Design review of a nanobody against SdhE

The starting design was a 113-residue nanobody modelled against a largely helical face of SdhE, an FAD assembly factor from Methylophilaceae. All structures and outcomes described here were computed, not measured.

Target sequence: MMADAQTANTPTIDTHDAELRRMEWRCRRGMLEMDLLFVDFVSRHLPSLSDTQISALDKLLDLPDNELWNLVSEGEDVSDLATAQVLTMLRSKQ

Starting nanobody, numbered sequentially along the chain: DVQLQASGGGSVQAGGSLRLSCVASQNIYSFSTMGWYRQVPGSQRERVALISNRMILYAGSVEGRFTISRDNAKNSIYLQMNNLKPEDSAVYYCRATLYDGYWGQGTQVTVSS

In silico complex, binder last:
């Protein structure tokens, strides 16, 4: 049997949609104040994030809830640009 | 109950270096995050550096000057602080997070002009 991996793994729309749905699901933290911010963020910002912003969000969502809340709620400056941009989006309420 | 013991503070002239250490009472692999915070009198604690398995974040004011690291064999994190400035003077606290956040006792850093 020849295990041929000739198919290039170029992201398709289905793969991108699956990643966005995974991210959307992870945005439900079970903490009322934070979930309200994430509902707005998912609606307004998630579909238009750049690849670097998606990577930053992915890492932020792995943080414990209390640490993520401290980053979002306290408005502290961080040096990483993509992370700072995502945190700004989370803090923005319209 | 998690115990964190911070050390390595002291007085240095501007441009100098210090290395802070924080020893945990248990294996640091079990913490989701660890980090360093600092506080000047009359202000809230501010995050200086945070480390997790996937992420290291620095405050913008310390980028390029401070480095957080972990040594799992010694159950420790470190903060290497280079090119210190008077505005870096503060009490520095280490923090670890499992379910709740745990704080060490502070260690004073004083940077003179």
């Amino acid at each position: 049997m020849m295990a041929d991996a000739q198919t290039a793994n170029t992201p398709t729309i289905d793969t991108h949609d699956a990643e966005l749905r995974r991210m959307e699901w992870r945005c439900r933290r079970g903490m009322l104040e934070m979930d309200l911010l994430f509902v707005d963020f998912v609606s307004r910002h998630l579909p238009s994030l750049s690849d670097t912003q998606i990577s930053a969000l992915d890492k932020l969502l792995d943080l414990p809830d209390n640490e993520l809340w401290n980053l979002v709620s306290e408005g502290e400056d961080v040096s990483d640009l993509a992370t700072a941009q995502v945190l700004t989006m989370l803090r923005s309420k319209q | 109950d998690v115990q964190l013991q911070a050390s390595g503070g002291g007085s240095v002239q501007a441009g100098g270096s210090l290395r802070l250490s924080c020893v945990a009472s248990q294996n640091i692999y079990s913490f989701s995050t660890m980090g360093w915070y600092r506080q000047v009198p009359g202000s809230q604690r501010e995050r200086v550096a945070l480390i997790s398995n996937r992420m290291i974040l620095y405050a913008g004011s310390v980028e390029g000057r401070f480095t957080i690291s972990r040594d799992n064999a010694k159950n420790s994190i470190y903060l290497q602080m280079n090119n210190l400035k008077p505005e870096d003077s503060a009490v520095y606290y280490c923090r670890a997070t499992l379910y709740d956040g745990y704080w060490g006792q502070g260690t004073q850093v004083t940077v003179s002009s």

The binder's CDR2 supplied much of the interface. Its Arg54 formed salt bridges with target Asp58 and Asp62, while Met55 and Leu57 rested on largely nonpolar surfaces. Binder Tyr37, Arg47, Leu50 and Arg95 gathered around target Glu67, and binder Ser32 and Thr97 lay against target Pro64. This design was the first lead.

In trial 1, the predicted consequence of S32N was preserved binding. Asparagine lay against target Pro64 just as serine had, and its amide found no new partner. The replacement was not kept.

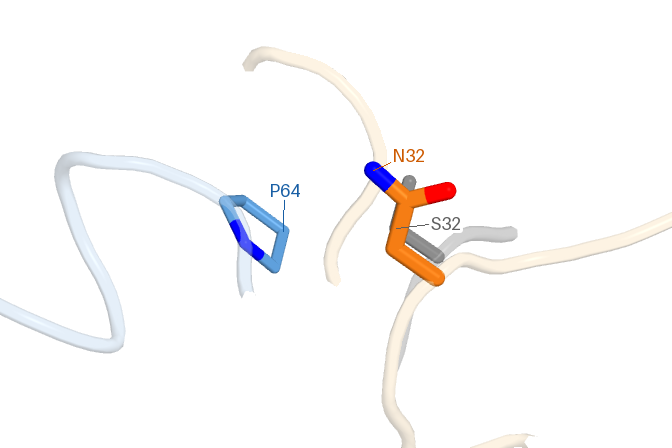
S32N beside target Pro64, with the old side chain in gray, the new one in orange and target residues in blue. Here and below, any dashes link polar atoms that lie close in one sampled model; the description keeps to bonds found in a majority of the models.

Engineered into the current lead in trial 2, T33S+T97V left predicted binding about the same. Binder Val97 kept threonine's contact with target Pro64, as suits their similar shapes. Binder Thr33 had grazed target Leu63, Pro64 and Glu67, whereas serine grazed only Glu67. The lead was unchanged.

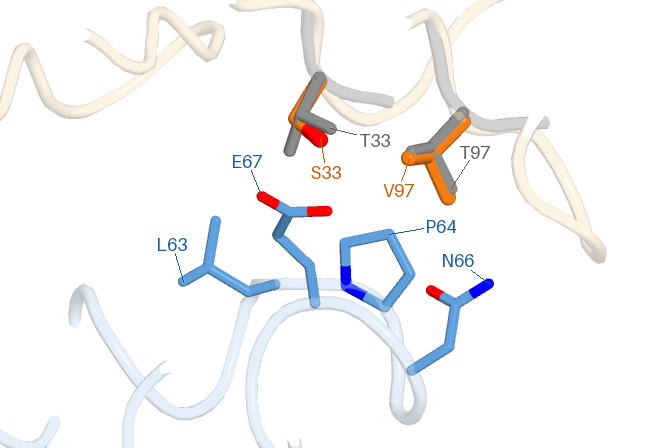
T33S+T97V with target Leu63, Pro64, Asn66 and Glu67.

Within the binder, trial 3's L50K sharply decreased predicted affinity. Leucine had rested against target Glu67, but the lysine variant could not be placed reliably. Although a positive charge beside a glutamate looks attractive, binder Arg47 and Arg95 already paired with it, so lysine may have crowded another charge into a spot better suited to a nonpolar side chain.

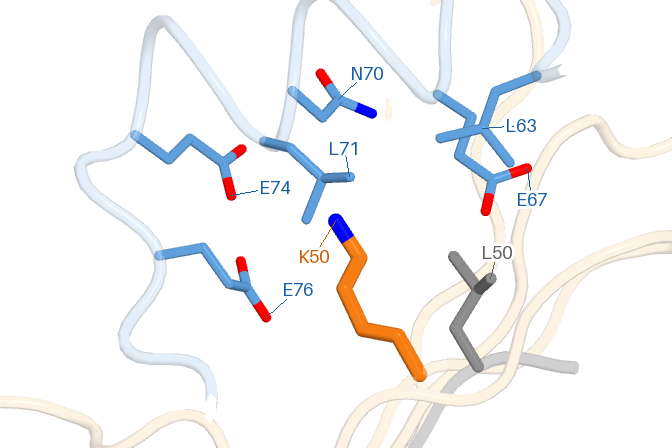
L50K with target Leu63, Glu67 and Leu71.

In trial 4, the computed effect of S32G+T97V on binding was strongly negative. Both original residues had touched target Pro64, and the variant had no dependable binding mode. Valine had been tolerated in trial 2, so altering both contacts with the proline may have been the problem, though neither replacement was tested alone.

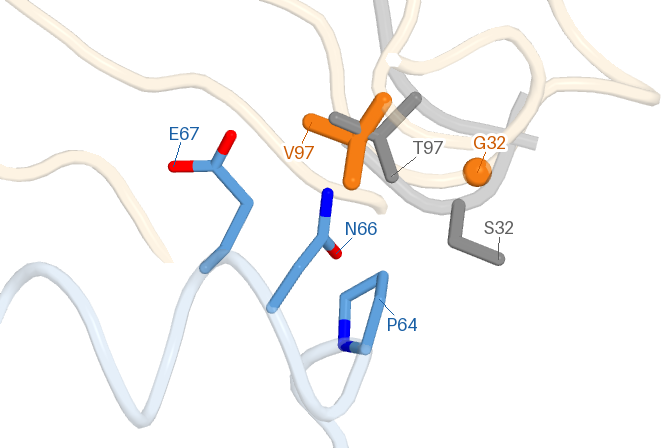
S32G+T97V with target Pro64, Asn66 and Glu67.

Modelling of trial 5 suggested that R54N+T97Y greatly loosened binding versus the current lead. No convincing complex emerged. Asparagine lacks the reach and charge that let binder Arg54 bridge target Asp58 and Asp62, while tyrosine adds bulk beside target Pro64. Either could have been responsible.

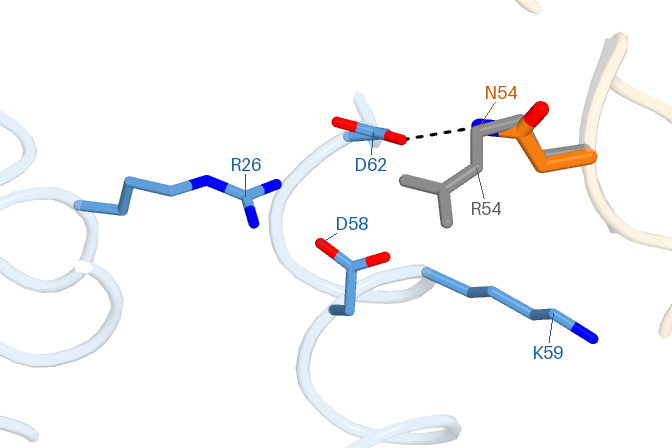
R54N with target Arg26, Asp58, Lys59 and Asp62.

Predicted affinity for M55D, in trial 6, was severely compromised. Methionine had nestled against target Lys59, Leu60 and Leu63, and with aspartate the binder's placement became uncertain. A short carboxylate probably fares poorly against two leucines, even with a lysine nearby.

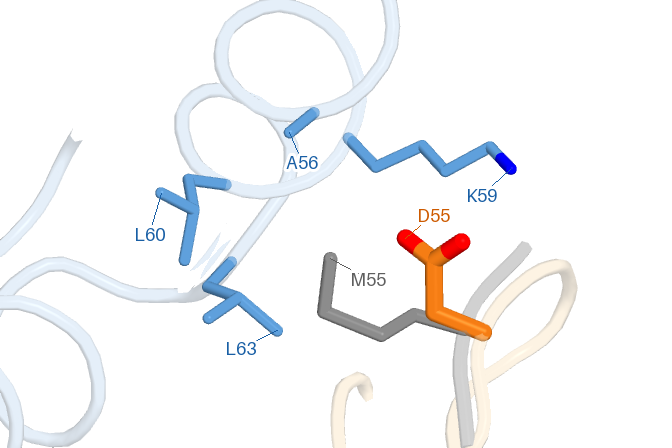
M55D laid onto the earlier design's pose, with target Ala56, Lys59, Leu60 and Leu63.

In trial 7, the predicted consequence of S32G+L50M was strengthened binding. Binder Gly32 gave up most of the contact with target Pro64, while Met50 kept leucine's contact with target Glu67 and also reached Leu63. That added nonpolar packing may have helped, but the two replacements were not separated. The result also showed that glycine at 32 was not harmful in every setting. This variant became the current lead.

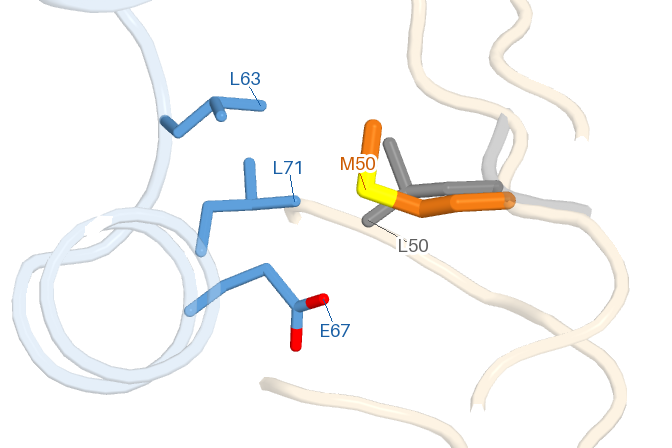
L50M with target Leu63, Glu67 and Leu71.

Introduced into that lead in trial 8, R54D was predicted to loosen binding greatly. Arginine had paired with target Asp58 and Asp62 and hydrogen-bonded to the Asp58 backbone. The variant found no settled position, plausibly because a third carboxylate would repel those two, despite the nearby target Arg26.

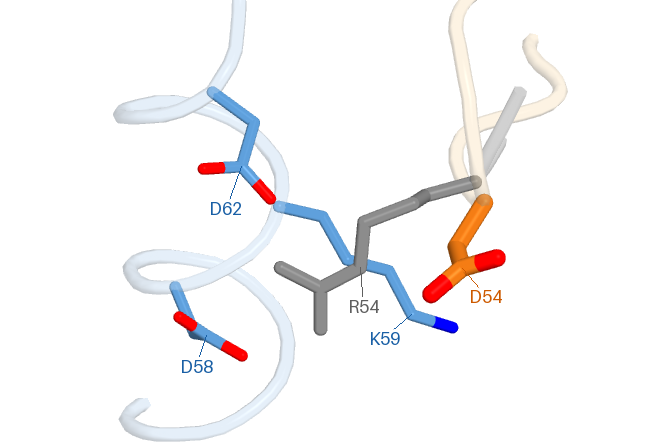
R54D with target Asp58, Lys59 and Asp62.

Trial 9's T33S increased the binder's predicted affinity. Threonine had only leaned on target Glu67, whereas serine hydrogen-bonded to it. Binder Thr97 also gained contact with target Asn66, and binder Met50 lost its contact with Glu67. Removing the methyl group may have let the hydroxyl turn toward the carboxylate. The same replacement made no such bond in trial 2, so its value apparently depended on its neighbours. Ser33 was carried forward.

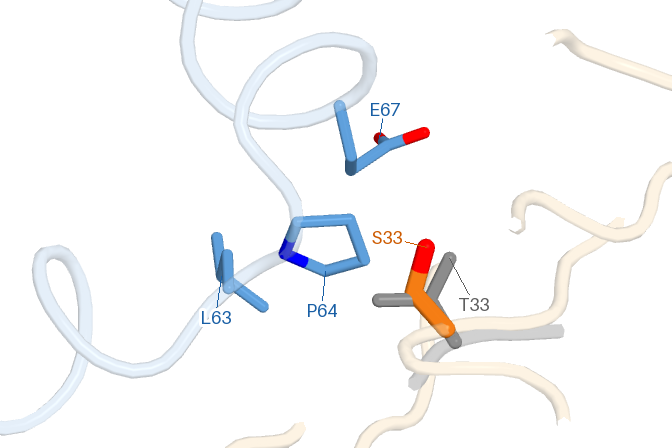
T33S with target Leu63, Pro64 and Glu67.

In trial 10, the modelled effect of L57R on binding was strongly negative. Leucine had fitted against target Leu71 and Thr83, and the arginine variant yielded no trustworthy arrangement. A long, charged side chain probably did not suit this mostly nonpolar patch.

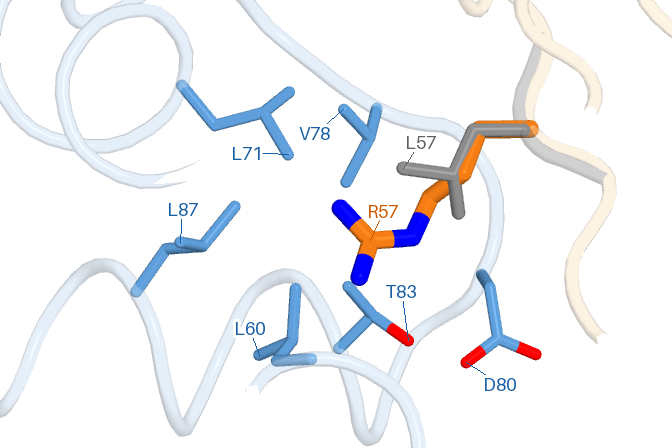
L57R laid onto the earlier design's pose, with target Leu60, Leu71, Val78 and Thr83.

The modelled complex in trial 11 suggested that L98D+G101D did not appreciably change binding. Before and after, binder position 98 only brushed target Pro64, and position 101 only brushed target Asn66. Binder Thr97 lost its contacts with target Asn66 and Glu67, including a hydrogen bond, at no evident net cost. The pair was not adopted.

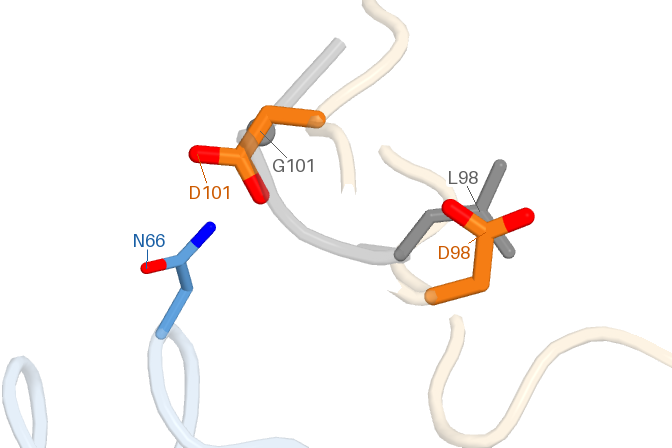
L98D+G101D with target Asn66.

Expected affinity for R54K+L57Y, in trial 12, was badly compromised, and the complex could not be modelled with confidence. Lysine retains the charge facing target Asp58 and Asp62 but lacks arginine's broad, forked tip. Tyrosine puts a large ring where leucine met target Leu71 and Thr83. This trial could not tell which mattered.

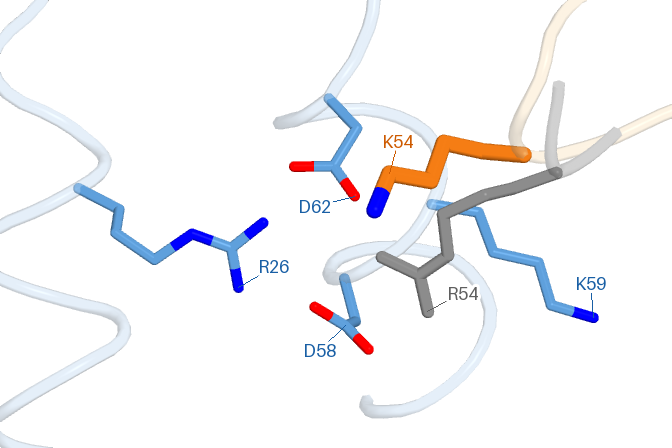
R54K laid onto the earlier design's pose, with target Arg26, Asp58, Lys59 and Asp62.

In trial 13, the predicted consequence of S33E+Y58R+L98F+Y99F was much weaker binding, with no reliable placement. Binder Ser33 had hydrogen-bonded to target Glu67, binder Tyr58 had held target Ser79 through its backbone, and the other two had scarcely met the target. Repulsion between the new glutamate and Glu67 is a reasonable guess, but the cause was not isolated.

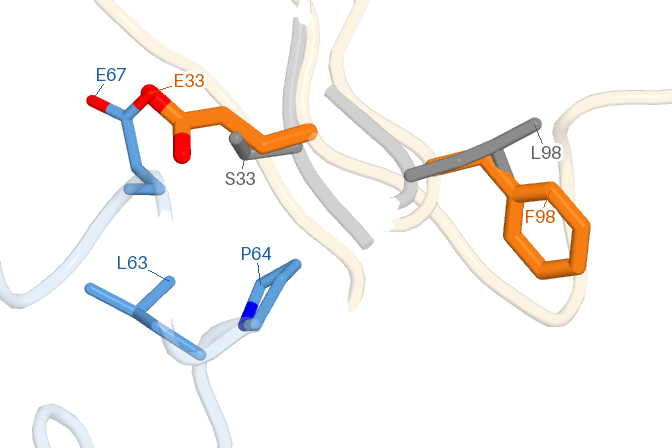
S33E and L98F laid onto the earlier design's pose, with target Leu63, Pro64 and Glu67.

Built into the current lead alone in trial 14, L57Y greatly loosened predicted binding. Leucine's fit against target Leu71 and Thr83 gave way to an uncertain complex. Together with L57R, this suggests a site that wants a compact, nonpolar side chain. Tyrosine was also enough to account for trial 12, leaving the effect of lysine at 54 unknown.

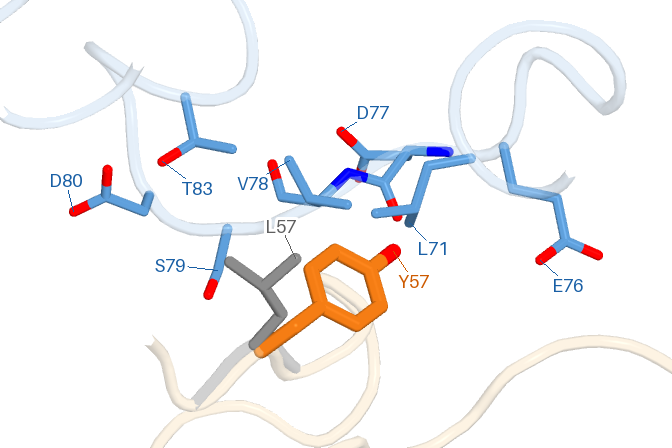
L57Y laid onto the earlier design's pose, with target Leu71, Val78 and Thr83.

Within the binder, trial 15's M50L+A59V+L98D+Y99S increased predicted affinity. Restoring leucine at 50 traded contact with target Leu63 for Glu67. Binder Ala59 had only skimmed target Asp77 and Ser79, whereas valine settled against Glu76. Binder positions 98 and 99 stayed peripheral. Elsewhere, binder Tyr37 gained a hydrogen bond to target Glu67, binder Leu57 reached target Val78, and binder Arg47 met target Asn70 while losing a salt bridge to Glu74. A closer fit along the target loop may explain the gain, though no single replacement can be credited. All four were carried forward.

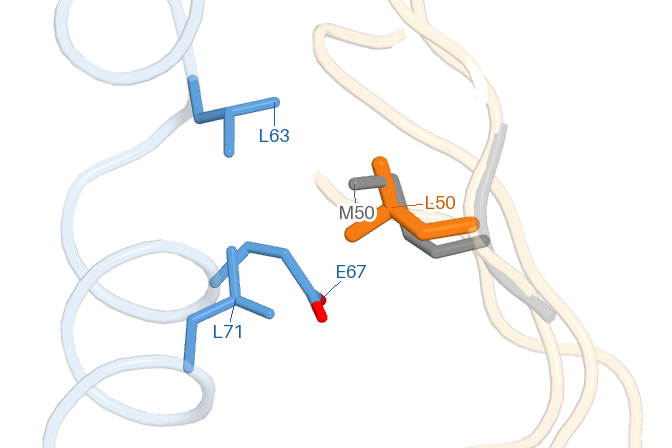
M50L with target Leu63, Glu67 and Leu71.

In trial 16, the computed effect of R54Y on binding was strongly negative. Tyrosine still touched target Asp62, but both salt bridges, the hydrogen bond to the Asp58 backbone and the packing against Asp58 and Lys59 were gone. Binder Leu57 also left target Val78, and a new hydrogen bond from binder Glu63 to target Ser79 did not compensate. Bulk apparently could not substitute for positive charge.

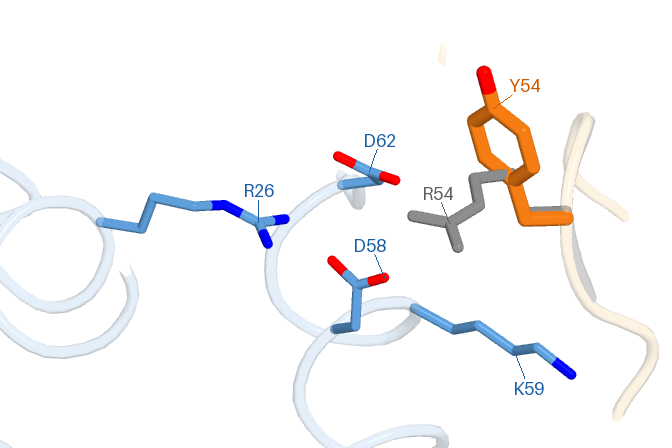
R54Y with target Arg26, Asp58, Lys59 and Asp62.

The best design was that of trial 15, which differed from the start by S32G+T33S+A59V+L98D+Y99S. It was predicted to bind far better than the starting design, with moderate confidence in its modelled interface.

Final sequence: DVQLQASGGGSVQAGGSLRLSCVASQNIYSFGSMGWYRQVPGSQRERVALISNRMILYVGSVEGRFTISRDNAKNSIYLQMNNLKPEDSAVYYCRATDSDGYWGQGTQVTVSS

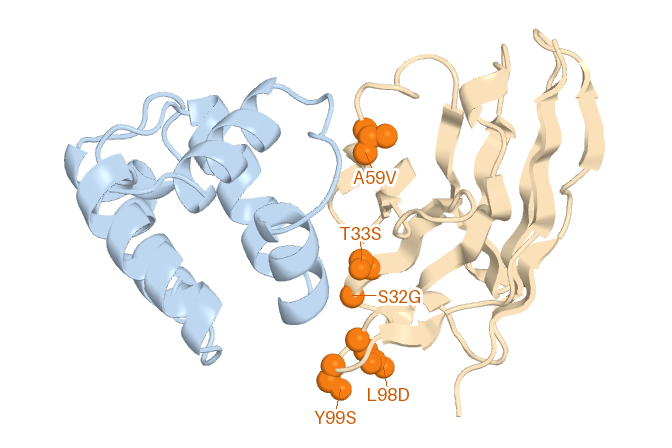
The final complex, with the target in pale blue, the binder in pale orange and side chains that differ from the start as orange spheres.

The predictions favor a binder anchored by CDR2, with Arg54 bridging target Asp58 and Asp62, Met55 covering target Lys59, Leu60 and Leu63, and Leu57 against target Leu71, Val78 and Thr83. Around target Glu67, they favor positive charge from binder Arg47 and Arg95, hydroxyls from Tyr37 and Thr97, a small serine at 33, and leucine or methionine at 50. The best model also held the target loop from Glu76 to Ser79 through binder residues 58 to 61, using backbone hydrogen bonds, the Ser61 hydroxyl and Val59 packing. Binder positions 98, 99 and 101 lay at the edge and accepted polar replacements. The predictions argue against losing the positive charge at 54, putting charge at 50, 55 or 57, placing a bulky ring at 57 and, less certainly, adding an acid at 33.